# A nanobody against an actinomycete polyketide cyclase

The target is a polyketide cyclase / dehydrase and lipid transport protein from Actinomycetes, possibly a single domain of it.

Target sequence: MTRWYPLAATDDDFLQTARFRIVHVVNVSTDTGHVWSVLTAHDALVSWARLITASEWTSSRPFGVGTTRTVTLGHGAAALRERFYRWDEGRRMTFTAESASRPGFRRFAEDISLEPTPDGTRLTWTFAVDSAPGFAPILALSLPLLRRVTRGWANALAATALDEPKGTAR

Starting nanobody, numbered sequentially: QVQLVESGGGLVQAGGSLRLSCAASGSTSSVYVMGWYRQAPGKQRDFLAVIDDDGRTLYADSVKGRFTISRDNAKNTAYLQMNSLKVEDTAVYYCAAVFDGLVFAFYWGQGTQVTVSS

Backbone model:
């Protein structure tokens, strides 16, 4: 039986002040629209993010504030239920993880910002995390692994956006 | 199927020593971080010690100088050497782990009882 652990609410202050923050900045030689189309595709994450084995949008289109998604890692080893609280079409999305299938987190949020540049897009992906009581030491020592994996996700997003056919709407 | 199995618990007189072992099995990934926690009756689970794959460690202040965590990476096994045991150390001791290929998941063992008598 899968047990779900509720997580606490987050806001923009948490994105800046979380005890554990990971920030990746990647310059992508394509426009923000192509990057956004990869982020919002029906198979987003699972088609390009290593260790993510399922990703299901649990809201109907059009997406916006209140959109939900369930993401599964390691064939069910861990899962997150996510709710977006910011949705600036083509530019920025931010979610709170509302529940997780494994204990250890108290708050978990992600923010993805796309800034147009003369040569394409500056992609900034922020992971903000704090731990349940007593879990901070194990999370702290796990941080280099989390940085490495999430950097891989940011790089894979960039690579996938370069491979997408231009001008093709879904 | 991932399992963490603790061993080495038991009854010991105050002032004595025990060494706990935690063996990780059932994963194709190596263990990245291993740690020890304990829970006394009626209390919350307390952090004791944690060790990463490079041998870096963190300890709770309450056990520094008495407890030592170590690991054998070839066996995916962590050890907790507990010296100068006190009655207050009586608890169920739990192993915890994070695996290299299973990020965002904290795994727990079933626990081993340690009882310190005066």

All structures here are computed models, so every effect on binding is a prediction, not a measurement.

## CDR3 and the neighboring binding face

The first step puts aspartate in place of the binder's Gly101, a CDR3 residue that only grazes target Leu51. Predicted affinity is essentially unchanged, and the starting design stays. Binder Leu102 picks up target Ala77, but the aspartate remains as peripheral as the glycine, probably explaining why its charge is tolerated.

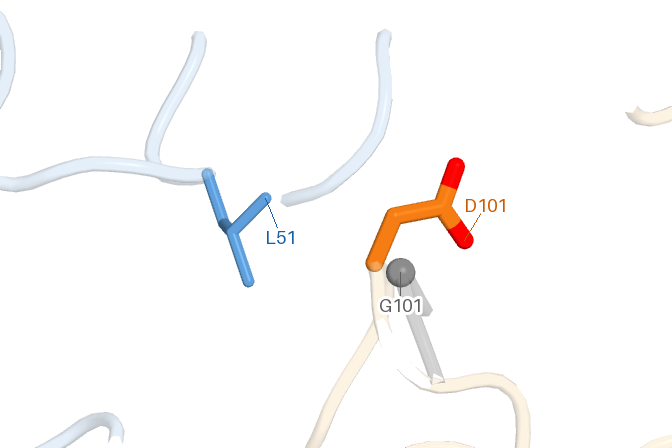
Aspartate (orange) in place of Gly101 (gray), beside target Leu51 (blue). Each close-up shows one of several predicted models, with close polar atoms joined by dashes; the text goes by what most predictions agree on, which may be fewer bonds.

Next come leucine in place of Val33, glutamate in place of Ala96 and asparagine in place of Phe106. Val33 rests on target Ile138, Leu141 and Ser142, and Ala96 brushes Ile138. Phe106 lies against target Gly104, Phe135, Ile138 and Leu139, its backbone hydrogen-bonded to Arg102. Predicted affinity decreases sharply. No reliable pose emerges, so contacts cannot explain the loss, though polar groups plausibly suit this greasy surface poorly.

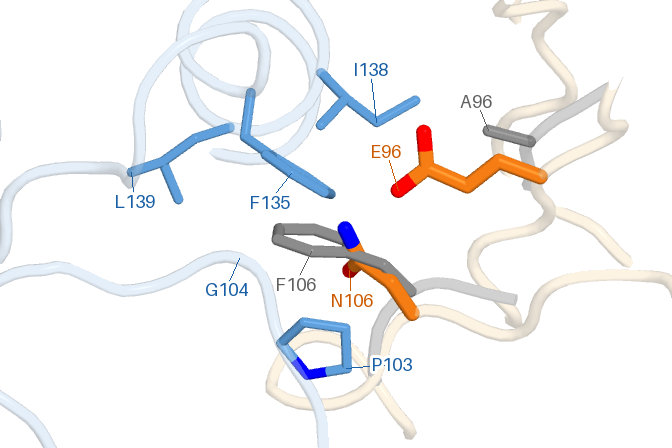
Asparagine in place of Phe106 and glutamate in place of Ala96, with target Gly104, Phe135, Ile138 and Leu139.

In CDR2, isoleucine goes in place of Leu58, which touches target Pro137 and Leu141. The predicted effect is positive, and Ile58 joins the best design so far. Its partners are the same, so the gain may reflect a closer fit when the side chain branches nearer the backbone.

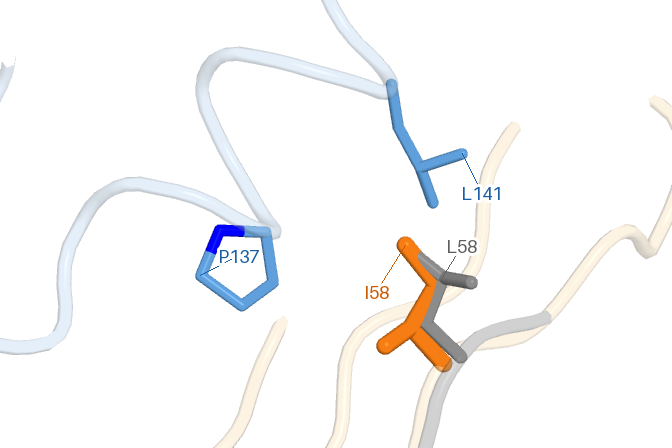
Isoleucine in place of Leu58, with target Pro137 and Leu141.

The following step tries lysine in place of Ala96, at the fringe of target Ile138, and isoleucine in place of Phe104, which nestles among target Phe105, Phe108, Leu146 and Trp153. The variant is far inferior by the score and cannot be placed on the target with confidence. Removing a ring from an aromatic cluster could be costly, as could a long, charged side chain at 96.

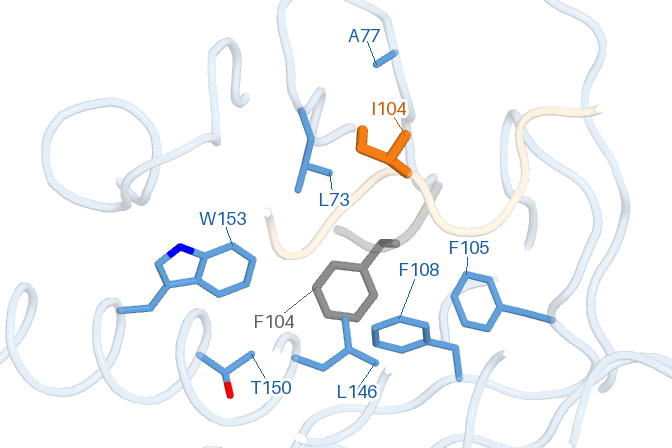
Isoleucine in place of Phe104, overlaid on the earlier pose, with target Phe105, Phe108, Leu146 and Trp153.

## The loops along the target's helical surface

Isoleucine in place of CDR1's Tyr32 is paired with alanine in place of Ile58. The tyrosine covers target Ser142 and Leu145, while Ile58 meets target Pro137 and Leu141. The predicted effect is strongly negative. Ile32 retains only Leu145, and Ala58 has no stable partner, so both smaller side chains may leave the helical surface less well covered.

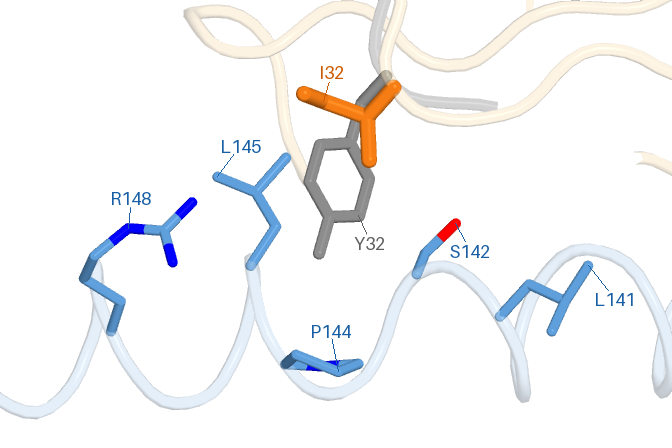
Isoleucine in place of Tyr32, with target Ser142, Leu145 and their neighbors.

Asparagine in place of Asp52 removes a CDR2 charge beside target Leu141. Predicted affinity holds about level, and the substitution is not kept. The similarly shaped amide touches the same leucine, suggesting that the charge matters little.

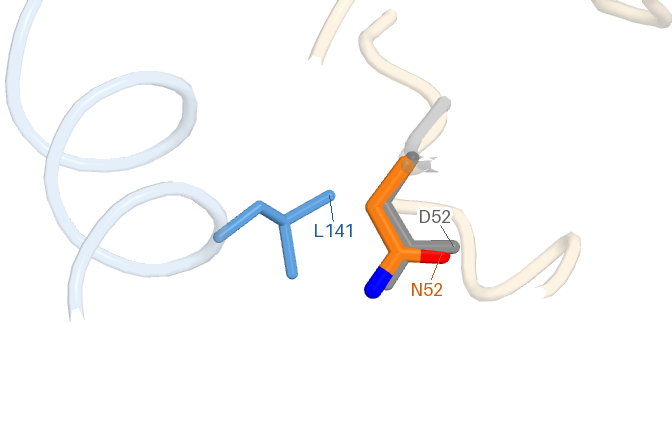
Asparagine in place of Asp52, beside target Leu141.

Another step combines threonine in place of Asp52, phenylalanine in place of Arg56 and proline in place of Val103. Asp52 contacts target Leu141, Arg56 skims it, and Val103 in CDR3 sits on target Leu145, Leu146 and Val149. Predicted affinity decreases. Thr52 and Phe56 both meet Leu141 and the proline adds target Leu51, while binder Val33 loses target Ser142. Extra contacts evidently need not help, and no single substitution can be blamed.

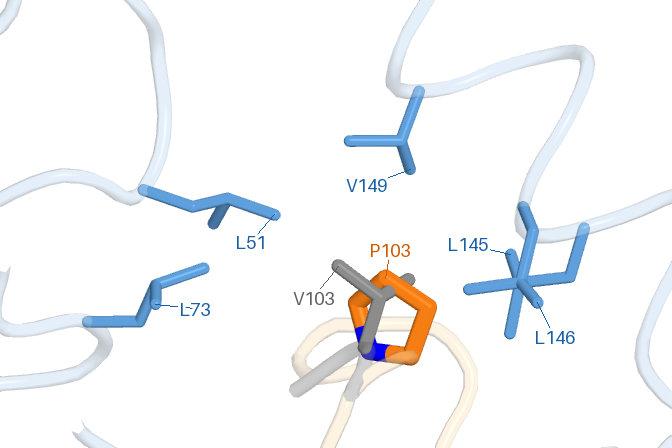
Proline in place of Val103, with target Leu51, Leu145, Leu146 and Val149.

## The CDR3 tip and CDR1

Proline in place of Val103 now comes with aspartate in place of Gly101. The valine lies on target Leu145, Leu146 and Val149, and the glycine just reaches target Leu51. This pair is superior by the score, and both are carried forward alongside Ile58. The proline keeps the valine's partners, Asp101 stays marginal, and binder Leu102 gains target Leu73. Since the aspartate alone was neutral, a loop stiffened by proline is a reasonable guess, although the two may act together.

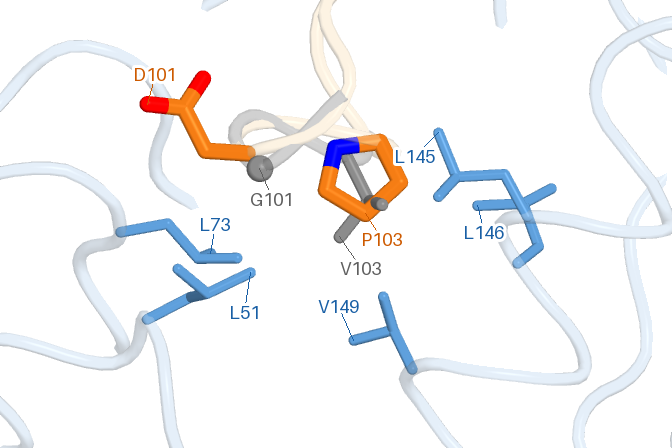
Proline in place of Val103 and aspartate in place of Gly101, with target Leu51, Leu73, Leu145, Leu146 and Val149.

The same loop next takes tryptophan in place of Leu102, serine in place of Phe104 and isoleucine in place of Ala105. On the target, the leucine touches Leu73 and Ala77, the phenylalanine Leu73, Phe108, Leu146 and Trp153, and the alanine Arg102. Predicted affinity decreases steeply. Trp102 finds target Leu73 and Ala78, and Ile105 target Ala77 and Ala78, but Ser104 hardly reaches target Phe105. Binder Tyr37 also stops packing against target Gly134. Vacating the aromatic cluster is a likely cause, though it is not isolated.

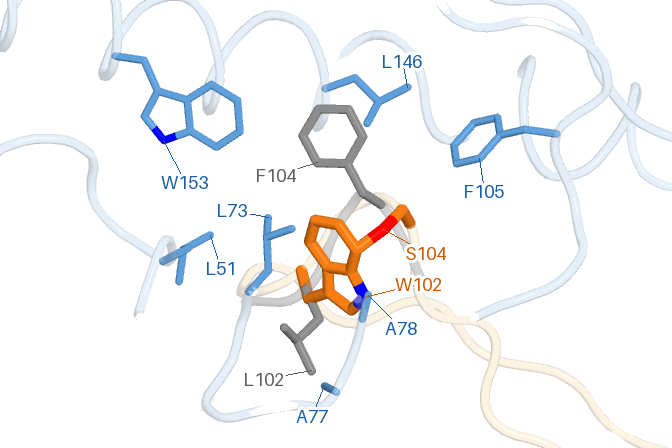
Serine in place of Phe104 and tryptophan in place of Leu102, with target Leu73, Ala78, Phe105 and Trp153.

In CDR1, phenylalanine in place of Tyr32 takes the hydroxyl off the ring lying on target Ser142 and Leu145. The predicted effect is neutral, so tyrosine stays. Both contacts survive, which suggests that the ring does the work.

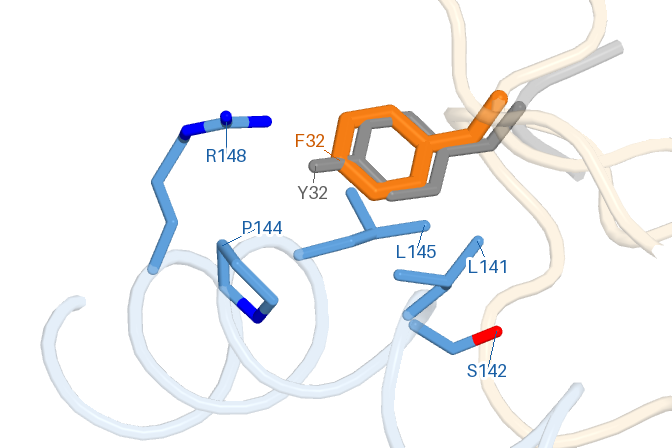
Phenylalanine in place of Tyr32, with target Ser142, Pro144 and Leu145.

Back in CDR3, phenylalanine in place of Asp101, which brushes target Leu51, accompanies tyrosine in place of Pro103, which rests on target Leu145, Leu146 and Val149. The result is far inferior by the score. Phe101 stays peripheral, while Tyr103 trades those helical partners for target Leu73. Binder Leu102 loses Leu73, and binder Tyr37 loses its packing on target Gly134. Tyrosine may simply be too large for the proline's niche.

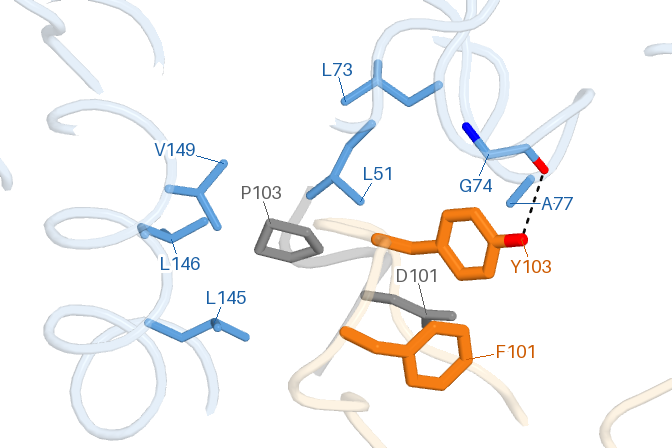
Tyrosine in place of Pro103 and phenylalanine in place of Asp101, with target Leu51, Leu73, Leu145, Leu146 and Val149.

Isoleucine in place of Leu102 reshapes a side chain touching target Leu73 and Ala77. The variant is comparable by the score and is not adopted. It keeps only Ala77, so reaching Leu73 from this position appears dispensable.

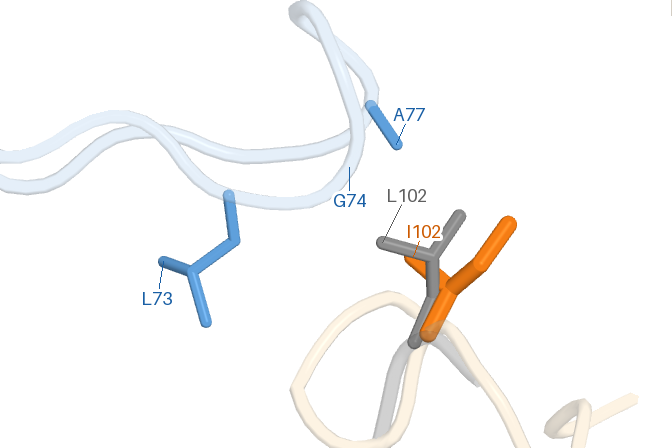
Isoleucine in place of Leu102, with target Leu73, Gly74 and Ala77.

Phenylalanine in place of Tyr32, over target Ser142 and Leu145, returns with leucine in place of Pro103, over target Leu145, Leu146 and Val149. The predicted effect is negative. Both positions hold their partners, but binder Leu102 loses target Leu73 and binder Ala105 loses target Arg102. Because Phe32 alone was neutral in this design, the leucine is the likely cause, perhaps by letting the loop relax.

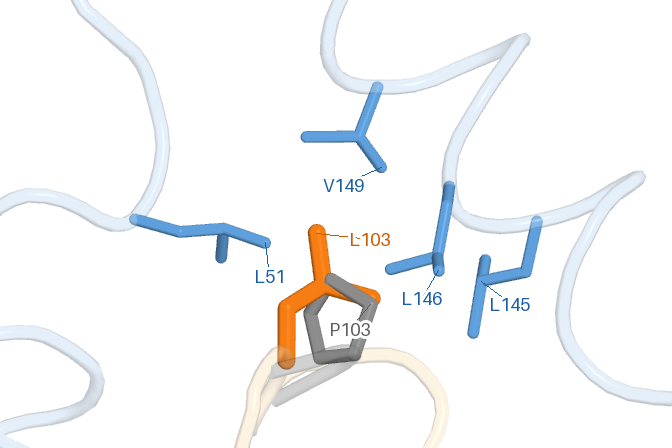
Leucine in place of Pro103, with target Leu51, Leu145, Leu146 and Val149.

## Around target Leu141 and Leu145

One step spans all the CDRs, with phenylalanine in place of Tyr32, asparagine in place of Asp52 and tryptophan in place of Phe99. The tyrosine contacts target Ser142 and Leu145, the aspartate meets Leu141, and Phe99 grazes Leu145. Predicted affinity increases, and all three enter the best design so far. Phe32 adds target Pro144, Asn52 keeps Leu141, and Trp99 remains marginal, while binder Leu102 and Pro103 lose target Leu73 and Leu146, respectively. The first two substitutions were neutral separately, pointing to the tryptophan or the combination, but the contacts offer no clear explanation.

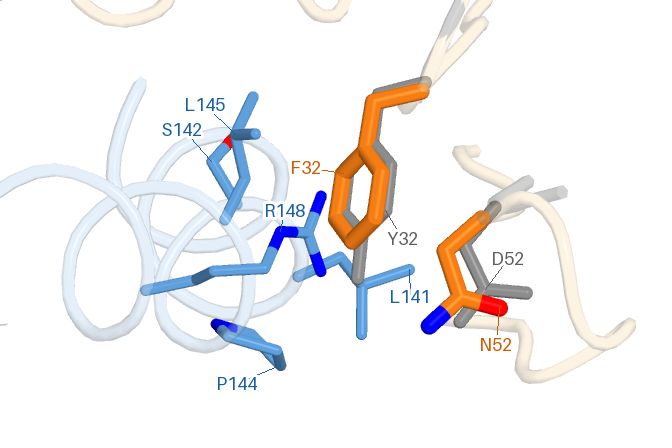
Phenylalanine in place of Tyr32 and asparagine in place of Asp52, with target Leu141, Ser142, Pro144 and Leu145.

That design then receives leucine in place of Phe32, tyrosine in place of Val50 and asparagine in place of Leu102. On the target, the phenylalanine covers Ser142, Pro144 and Leu145, the CDR2 valine Pro137, Ile138 and Leu141, and the CDR3 leucine Ala77. Predicted affinity decreases greatly. Leu32 loses Pro144, Asn102 shifts to target Leu51, and binder Pro103 regains target Leu146. Tyr50 keeps the valine's partners, yet binder Asn52 and Arg56 leave Leu141 and binder Val33 leaves Ser142. The bulky tyrosine may prop this face apart, though the other substitutions could contribute.

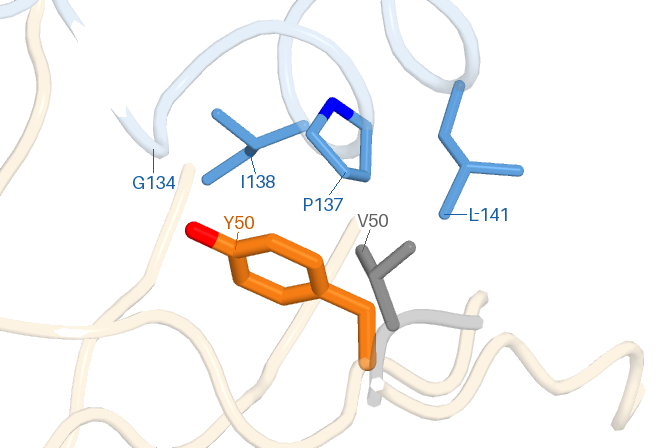
Tyrosine in place of Val50, with target Gly134, Pro137, Ile138 and Leu141.

## The whole interface

The best design overall carries Phe32, Asn52, Ile58, Trp99, Asp101 and Pro103. It is far superior to the start by the score, and its interface is modeled with confidence.

Final sequence: QVQLVESGGGLVQAGGSLRLSCAASGSTSSVFVMGWYRQAPGKQRDFLAVINDDGRTIYADSVKGRFTISRDNAKNTAYLQMNSLKVEDTAVYYCAAVWDDLPFAFYWGQGTQVTVSS

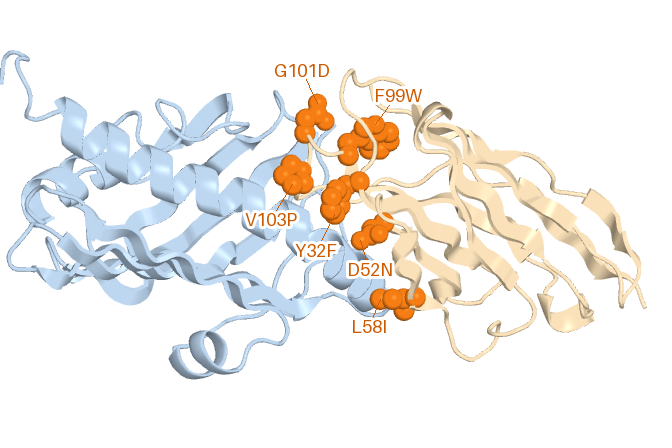
The final complex, with the target pale blue, the binder pale orange and side chains that differ from the start as orange spheres.

The predictions favor a largely hydrophobic binding face with aromatic anchors in CDR3. Phe104 sits among target Leu73, Phe105, Phe108, Leu146 and Trp153, while Phe106 covers target Phe135, Ile138 and Leu139. Variants lacking either ring fare much worse, although each carries other substitutions. Hydrogen bonds supplement this packing, from the Phe106 backbone to target Arg102, and from binder Tyr37 and Tyr107 to the target backbone at Gly134 and Ala77.

Along the helical surface, the models favor an aromatic ring at binder position 32, isoleucine at 58 and a compact proline at 103, with the valines at 33 and 50 retained. They tolerate aspartate or asparagine at 52, phenylalanine or tryptophan at 99, glycine or aspartate at 101, and leucine or isoleucine at 102. Judging from combined substitutions, they disfavor charge at 96, bulk at 50 or 103, a shortened side chain at 58, and smaller or polar replacements for the aromatic anchors.